# A nanobody against an FtsK gamma domain-containing protein

Picture a glutamate at the very end of a helix, carrying its negative charge just where the chain turns into a loop. It belongs to our target, an FtsK gamma domain-containing protein from Vibrionaceae, and it lies in a mostly helical patch that mixes polar side chains with leucines and methionines.

Here is the target, which may be one domain of the full protein: MNHDDLMMKLEQREQRILNQVVVGLSEREVFGTSAIQRLCRIGYNFARRIVELGVSEGLFCSVNDYQFSLTEQGKALSEKIKNQQKQPL

And here is our starting binder, a 124-residue nanobody: QVQLQESGGGLVQPGGSLRLSCAASGRTDIVFRMGWFRQAPGKGREFVASIRSYSGKTDYTDSVKGRFTISRDNAKNTMYLQMNNLKPEDTATYYCARGPSSRRYANENLYQHWGQGTQVTVSS

Structure prediction before any mutation:
Amino acid sequence: MNHDDLMMKLEQREQRILNQVVVGLSEREVFGTSAIQRLCRIGYNFARRIVELGVSEGLFCSVNDYQFSLTEQGKALSEKIKNQQKQPL
Amino acid sequence: QVQLQESGGGLVQPGGSLRLSCAASGRTDIVFRMGWFRQAPGKGREFVASIRSYSGKTDYTDSVKGRFTISRDNAKNTMYLQMNNLKPEDTATYYCARGPSSRRYANENLYQHWGQGTQVTVSS
């Protein structure tokens, strides 16, 4: 497996984890990296990367240095994922 | 499985404009990145522009900044590249591509799905 193949797999995993977060934390007013770590069973550094990705995609916004919330776009994505999971194959 | 189809290429005079379209079909993750790459005969494929699916954040190679605009219509699942003030050096086959939302937006190897290409020729 070359470097680009490894990077592709890691980024796909980041996307899967991001989807878990927007769904699993959609009922929270605010959350931090610890909530992500517990939900997704991942370490702090990976949870920080998920936060950075969510902010850069416009799905999370920073409330303060340690807390974040879903944006309206993040809430909309959560609903789309939930609806997609209900569709027949 | 995602399928991508480019359209809108053609022959245009220097200074002219073209708008490329890339229609996507199939079921994928909702969060993704799409991009345009181009390849002139005898040369490698180079990055042109990219756009993120939700934030709409865009990135451009330096030689097209101010002339090209990438956009996306989520309802139609279609990406566009508006190319203005075209120059002979823009002549190439243009490919649309789709992959994970990645900071390495210019690395073609991190795009998972590719179209067949559409020819753009800028000639007097």
């Amino acid at each position: 497996m070359n470097h680009d193949d490894l990077m592709m797999k890691l980024e796909q995993r980041e996307q899967r984890i991001l989807n878990q977060v927007v769904v699993g934390l959609s009922e929270r007013e605010v959350f931090g990296t610890s909530a992500i770590q517990r939900l997704c069973r991942i370490g702090y550094n990976f949870a920080r990367r998920i936060v950075e990705l969510g902010v850069s995609e416009g799905l999370f916004c920073s409330v303060n240095d340690y807390q974040f919330s879903l944006t309206e776009q993040g809430k909309a994505l959560s609903e789309k994922i939930k609806n997609q999971q209900k569709q027949p194959l | 499985q995602v399928q991508l189809q480019e359209s809108g290429g053609g022959l245009v005079q220097p200074g002219g404009s073209l708008r490329l379209s890339c229609a996507a079909s199939g079921r994928t993750d909702i969060v993704f990145r799409m991009g345009w790459f181009r390849q002139a005969p005898g040369k490698g494929r180079e990055f042109v522009a990219s756009i993120r699916s939700y934030s709409g954040k865009t990135d451009y190679t330096d030689s097209v900044k101010g002339r090209f605009t990438i956009s996306r219509d989520n309802a139609k699942n279609t990406m566009y590249l508006q190319m203005n003030n075209l120059k002979p050096e823009d002549t190439a086959t243009y490919y649309c591509a789709r992959g994970p939302s990645s900071r390495r937006y210019a690395n073609e190897n991190l795009y998972q799905h590719w179209g067949q290409g559409t020819q753009v020729t800028v000639s007097s």

Every structure we discuss is a computed model, and every binding outcome is a prediction drawn from such models. A script chooses the substitutions, always in the nanobody, and we compare each design with the running best. Numbering runs straight along each chain, with no antibody scheme. At the outset, the nanobody cannot be placed on the target with confidence.

## 1. L110Y

We begin in CDR3, swapping leucine for tyrosine. Without a reliable starting model, L110 has no partners we can name. Predicted binding is reduced. The added ring and hydroxyl leave the placement uncertain, so there are no contacts to explain the drop.

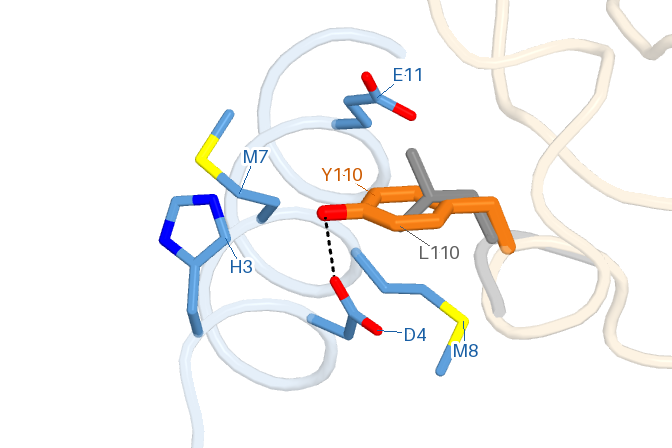
L110Y near target H3, D4, M7, M8 and E11, with the old side chain in gray, the new one in orange and target residues in blue. Only one of the repeated predictions is pictured each time, with dashes for its possible hydrogen bonds; the text counts only contacts that most of the models share.

## 2. V31H

Now we go to CDR1, where a small hydrophobic valine, also without assignable contacts, becomes a polar histidine. This design ranks lower. It too finds no dependable position, leaving the reason open, and the starting sequence remains the running best.

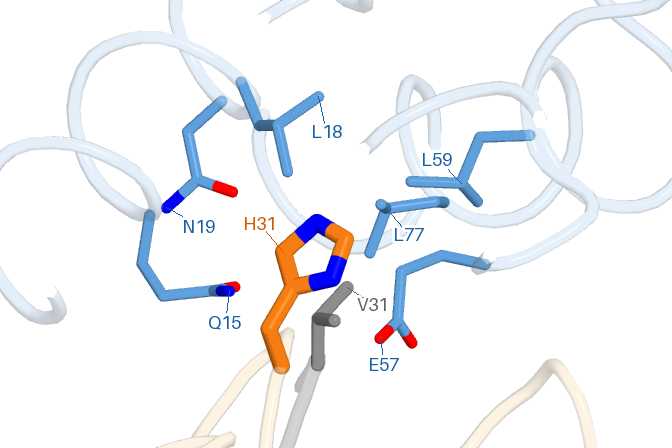
V31H near target Q15, L18, N19 and E57.

## 3. F32L, S55T and L110Y

Here all three loops change: F32 in CDR1, S55 in CDR2 and L110 in CDR3, none with established partners. The combination is predicted to stabilize the complex greatly, and it becomes the running best.

Now we have an interface to look at. The binder's L32 rests against target Q15, L18, L53 and E57, and its backbone hydrogen-bonds to Q15. Its T55 leans on target E57, while Y110 lies along target D4, M7 and E11 and hydrogen-bonds to D4. Leucine plausibly suits the two target leucines beside it. L110Y did not help alone, so the gain seems to need one or both of the other substitutions, though we cannot divide the credit.

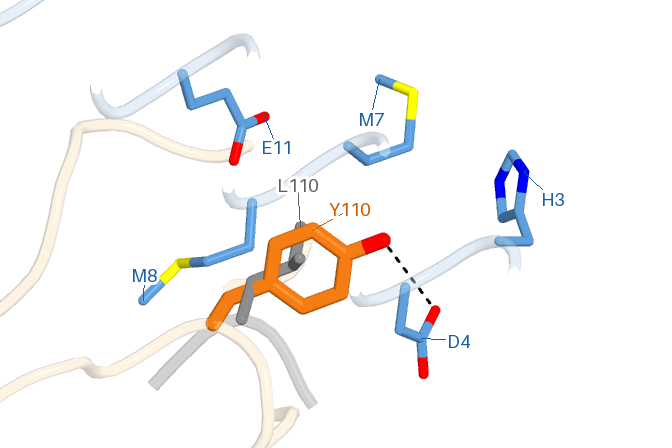
L110Y among target H3, D4, M7, M8 and E11.

## 4. L32K, G99Y and R104Q

Lysine replaces the L32 that sits against target L18 and L53. In CDR3, G99 only grazes target Q15, and R104 only grazes target H3. Together, the substitutions are expected to reduce affinity sharply. The model no longer settles on a binding mode. A charge beside those leucines could be costly, but so could a bulky ring in place of glycine.

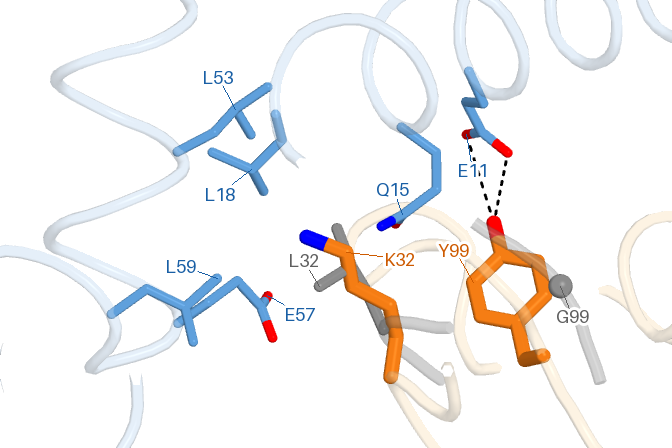
L32K and G99Y, with target E11, Q15, L18 and L53.

## 5. P100F, S102G and Q112Y

All three positions are in CDR3. P100 contacts target M8 and E11, S102 hydrogen-bonds to target E11, and Q112 lies against target M8 and Q12. The set is predicted to be deleterious.

The new F100 reaches target E11, E14, Q15, L18 and L53, Y112 hydrogen-bonds to Q15, and the binder's R27 picks up target L89. But glycine cannot make serine's side-chain bond, and the binder's I30 loses its backbone hydrogen bond to target N19. The broader contact apparently fails to repay those losses.

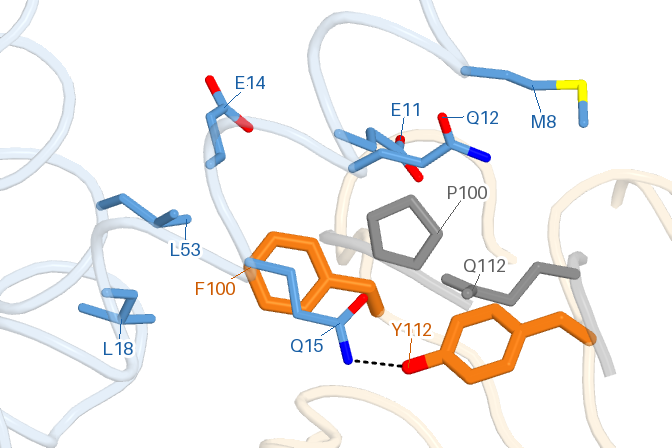
P100F and Q112Y, with target M8, E11, Q15, L18 and L53.

## 6. I30L, Y54H and S101A

I30 in CDR1 nestles among target Q15, L18, N19, L59 and L77, with backbone hydrogen bonds to Q15 and N19. Y54 in CDR2 covers target L59, Q73 and L77, its backbone bonded to Q73. S101 in CDR3 hydrogen-bonds to target E57.

This design ranks far lower and cannot be placed reliably. It alters branching at 30, shrinks the ring at 54 and removes the hydroxyl at 101, and any of these could be responsible.

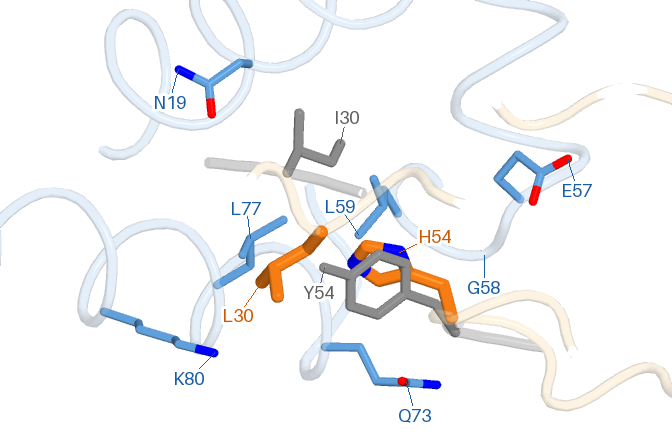
I30L and Y54H laid onto the earlier design's pose, with target N19, L59, Q73 and L77.

## 7. L32Y

This time only L32 changes, the residue touching target Q15, L18, L53 and E57. Predicted binding is greatly reduced, and the binding mode becomes uncertain. Recall that the starting sequence has phenylalanine here. A broad, rigid ring probably fits this space less well than leucine does.

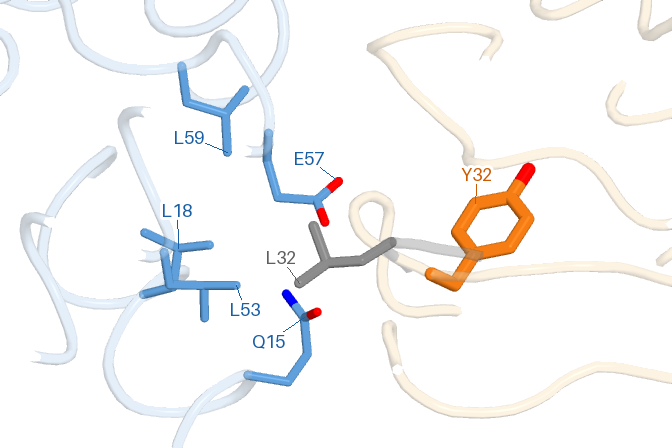
L32Y beside target Q15, L18, L53 and E57.

## 8. Y111M

Y111 in CDR3 makes only glancing contact with target M8. Methionine in its place is predicted to destabilize the complex.

M111 is just as peripheral. Elsewhere, the binder's R104 gains a salt bridge to target E11, its Y110 meets target M8, and its R27 meets target L89. Meanwhile, its I30 again loses the bond to target N19. Local contacts do not explain the result, so the effect may be indirect.

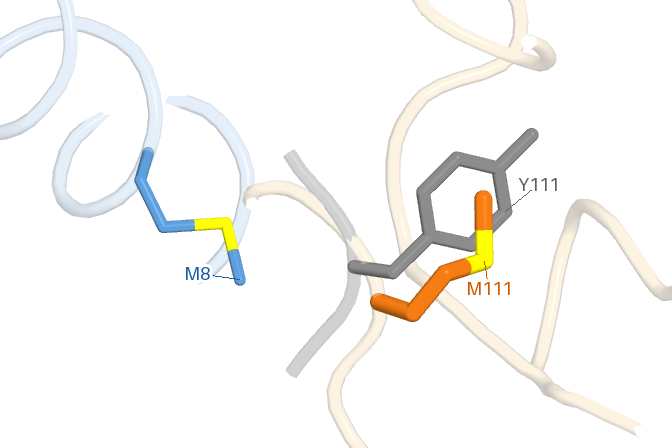
Y111M beside target M8.

## 9. D29S, Y54F and T55Q

D29 in CDR1 brushes target N19. In CDR2, Y54 contacts target L59, Q73 and L77, and T55 contacts target E57. We see a large drop in expected affinity.

S29 now brushes target Q84, and Q55 still meets E57. F54 keeps both leucines but loses Q73, including the backbone hydrogen bond. The binder's I30 also lets go of target L18 and its bond to N19. Modest chemical changes seem to have unseated two loops, although we cannot single out a cause.

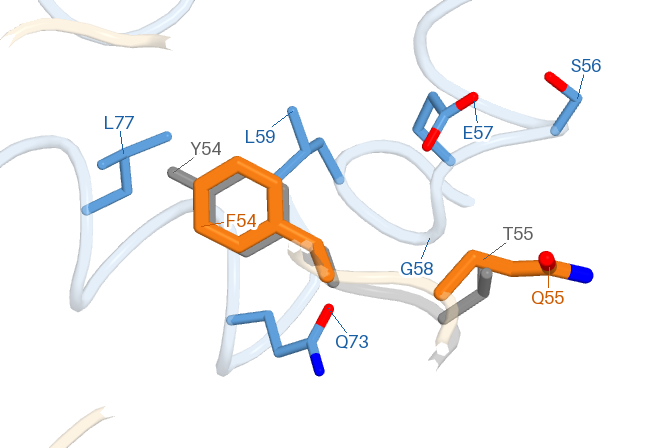
Y54F and T55Q, with target E57, L59, Q73 and L77.

## 10. R27H, T55Y and G99L

R27 in CDR1 lightly touches target Q84 and Q85, T55 rests on target E57, and G99 skims target Q15. The prediction is strongly deleterious, and no trustworthy arrangement emerges. Positions 55 and 99 both gain considerable bulk, so crowding is a reasonable guess.

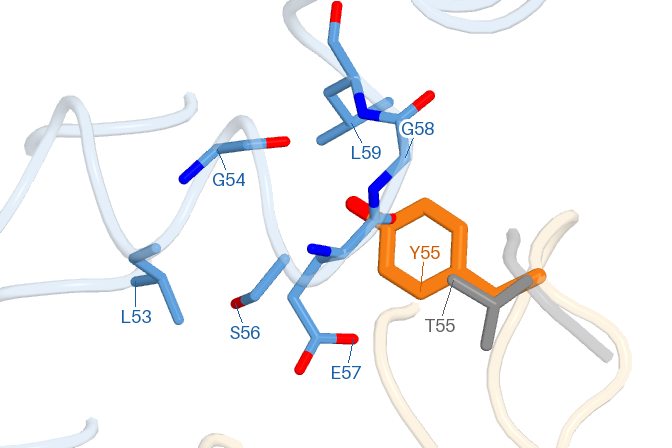
T55Y laid onto the earlier design's pose, with target S56, E57, G58 and L59.

## 11. L32R

We return to L32, which touches target Q15 and E57 as well as L18 and L53, and try arginine alone. The substitution is predicted to destabilize the complex severely.

R32 does form a salt bridge with target E14, plus hydrogen bonds to Q15 and the backbone of E11. Yet it abandons both leucines. The binder's R52 loses its salt bridge to target E57, and its I30 loses target L18 and the N19 bond. The likely lesson is that new polar contacts cannot replace the hydrophobic fit here.

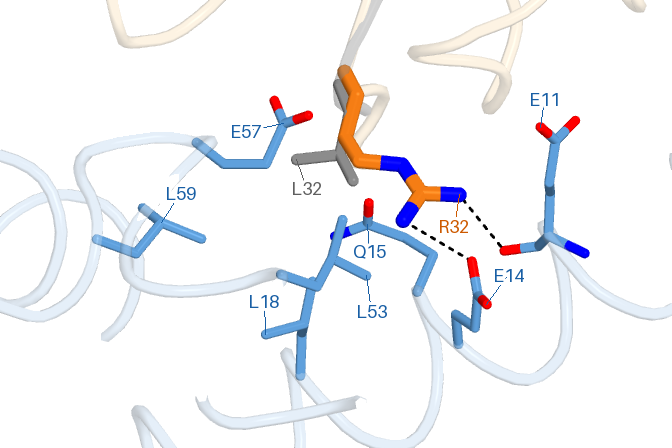
R32 in place of L32, with target E11, E14, Q15, L18, L53 and E57.

## 12. S101V, S102T and Y111D

In CDR3, S101 hydrogen-bonds to target E57, S102 hydrogen-bonds to target E11, and Y111 sits at the edge of target M8. Predicted binding is essentially unchanged, so we keep the running best.

The nanobody shifts, however. V101 skims target M8 and E11, T102 meets D4 and M8, and D111 bonds to Q12 and forms a salt bridge with R16. The binder's I30 trades target Q15 and L18 for V22 and I81, and its T28 bonds to target K80. Gains and losses appear to cancel.

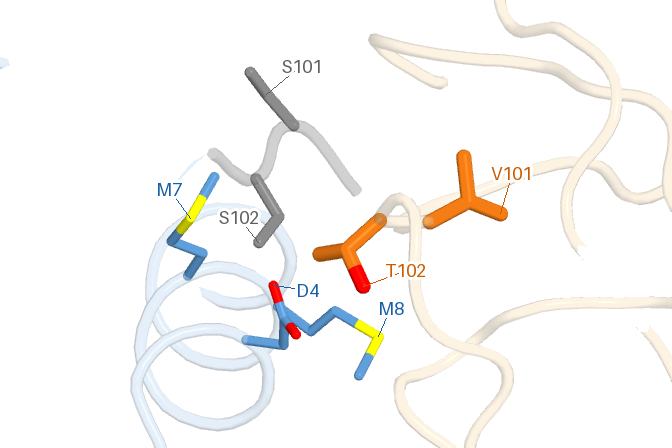
S102T and S101V, with the old binder laid onto the new pose, near target D4, M7 and M8.

## 13. I30T, Y54I and Y111P

I30 and Y54 share target L59 and L77, while Y111 hardly reaches target M8. This design ranks much lower, with no convincing placement. Threonine brings a hydroxyl to a largely hydrophobic spot, isoleucine removes a ring, and proline constrains the CDR3 backbone. Each is a plausible cost.

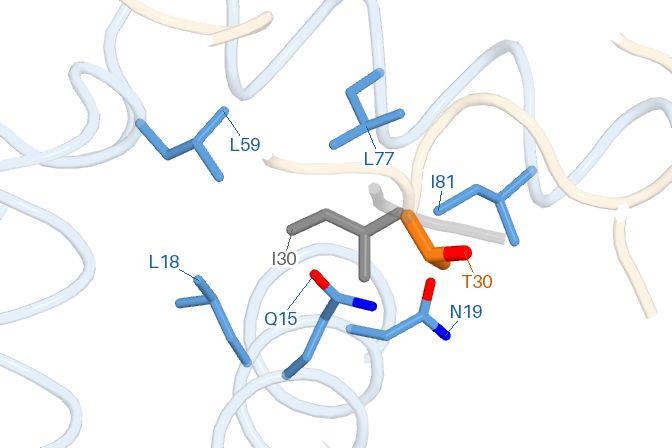
I30T laid onto the earlier design's pose, among target Q15, L18, N19, L59 and L77.

## 14. N107R

N107 in CDR3 has only a faint contact with target D4. Arginine here is expected to enhance affinity, and this becomes the running best.

Curiously, R107 holds no steady contact in this model. Its neighbors rearrange: S101 switches its hydrogen bond from target E57 to E11, S102 leaves E11 to lie against E57, R104 meets target M7, and Y110 loses its bond to D4. Positive charge near an acidic surface may help, but the contacts do not establish why.

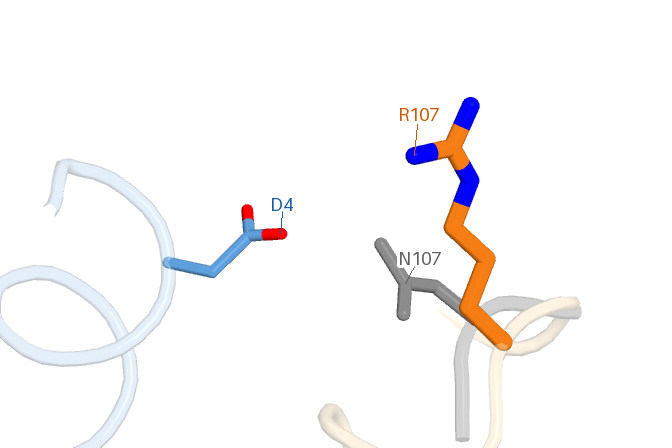
N107R beside target D4.

## 15. D29L, T55S and P100F

D29 now grazes target N19 and I81, T55 rests on target E57, and P100 spans target M8, E11, Q12 and Q15. With these substitutions, predicted binding falls steeply.

L29 finds no steady partner, S55 adds a backbone-to-backbone hydrogen bond with target E57, and F100 loses E11. The binder's I30 gives up its close fit against target Q15 and L18, along with the N19 bond. Both designs containing P100F lose that bond, which hints that the ring disturbs CDR1, though neither tests it alone.

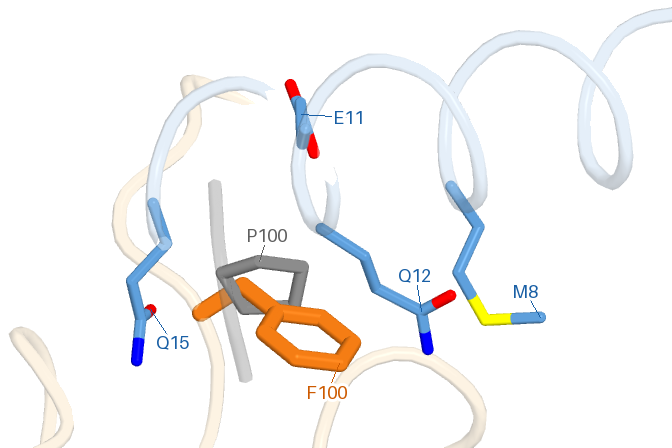
P100F, with target M8, E11, Q12 and Q15.

## 16. T28P, I30L and V31L

These are all in CDR1. T28 hydrogen-bonds to target Q84 through backbone and side chain, I30 is tied to target Q15 and N19, and V31 just reaches Q15. The trio is predicted to be highly deleterious.

P28 still touches target Q84 but, having neither a backbone NH nor a hydroxyl, loses the bonds. L30 moves away from Q15, L18 and N19 to lie against target L77, K80 and I81, while L31 stays marginal. The loop appears to have slipped its moorings.

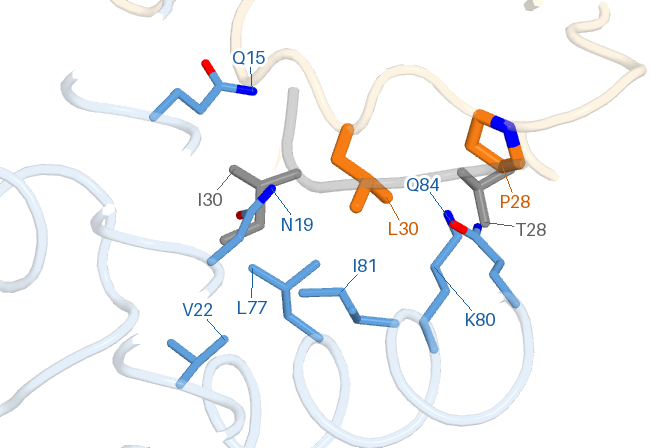
I30L and T28P, with target Q15, N19, L77, K80, I81 and Q84.

## 17. L32S

What about something small at 32, where leucine contacts target L18, L53 and E57? Serine is expected to reduce affinity markedly, and the placement becomes unreliable. It could in principle keep the backbone bond to target Q15, so the missing hydrophobic side chain is the likelier problem.

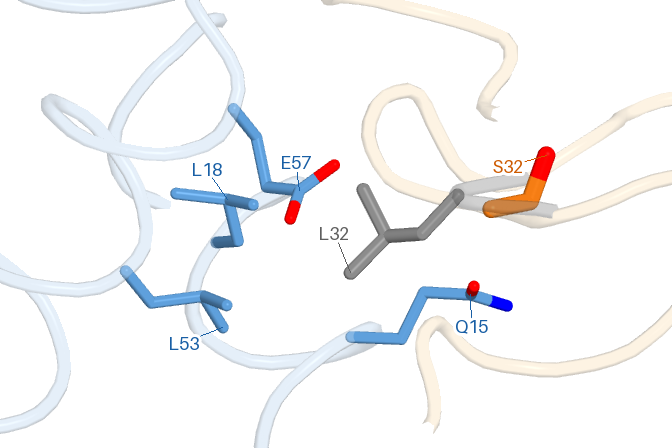
L32S laid onto the earlier design's pose, with target Q15, L18, L53 and E57.

## 18. R27K, I30V and Q112N

Each side chain gets a little smaller. R27 skims target Q84, Q85 and Q87, I30 sits among target Q15, L18, N19 and L77, and Q112 brushes target M8 and Q12. Predicted binding is improved, giving us a new running best.

V30 keeps both backbone bonds, to target Q15 and N19, and touches L59 in place of L77. N112 settles against target M8, K27 stays peripheral, and the binder's G26 gains a backbone bond to target Q84. Valine retains isoleucine's hydrophobic, beta-branched character, which may preserve the loop's fit, but the gain belongs to the set.

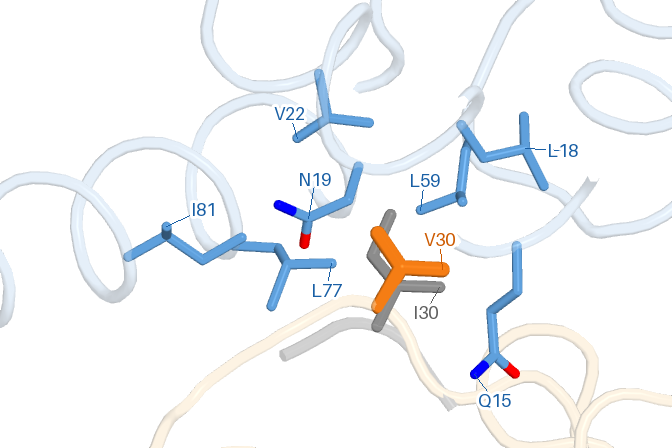
I30V among target Q15, L18, N19, L59 and L77.

## What this target wants

Design 18 is our overall best, ranking far higher than the start and with a confidently predicted interface. It carries R27K, I30V, F32L, S55T, N107R, L110Y and Q112N.

Here is its sequence: QVQLQESGGGLVQPGGSLRLSCAASGKTDVVLRMGWFRQAPGKGREFVASIRSYTGKTDYTDSVKGRFTISRDNAKNTMYLQMNNLKPEDTATYYCARGPSSRRYARENYYNHWGQGTQVTVSS

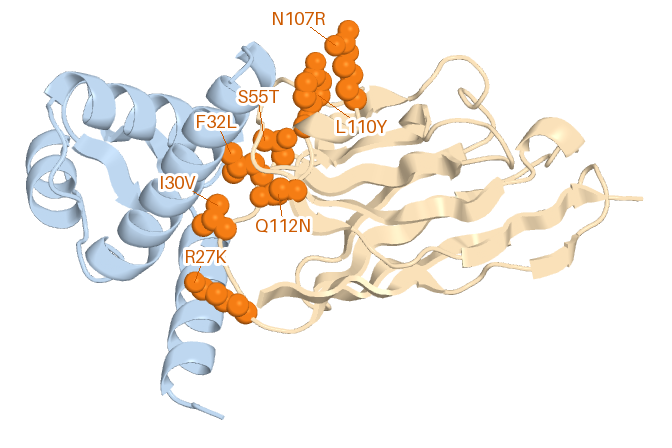
The final complex, with the target in pale blue, the binder in pale orange and side chains that differ from the start as orange spheres.

So what do the predictions favor? The clearest preference is a medium-sized aliphatic side chain at binder position 32, against target L18 and L53. Tyrosine, arginine and serine each rank far below leucine as single substitutions. At binder position 30, the favored designs have valine or isoleucine, with the backbone bonded to target Q15 and N19. The binder's G26 and T28 secure the same loop to target Q84.

In CDR2, they keep Y54 over target L59 and L77, with compact T55 and positive R52 at target E57. The framework contributes through N74, bonded to target Q73 and K80.

In CDR3, they keep P100 against the helix bearing target M8 and Q15, with N112 also at M8, and offer polar or positive groups to the acids. In the final model, the binder's S101 bonds to target E11, S102 meets E57, N109 bonds to D4, R104 forms salt bridges with D4 and E11, and R107 forms one with D4.

The predictions argue against rings, positive charges or a small polar residue at 32. More tentatively, since these changes come in combinations, they disfavor replacing Y54 or adding bulk at 55, 99 and 100. Above all, be wary of a new contact that costs CDR1 its backbone bond to target N19, because that loss recurs in designs that rank lower.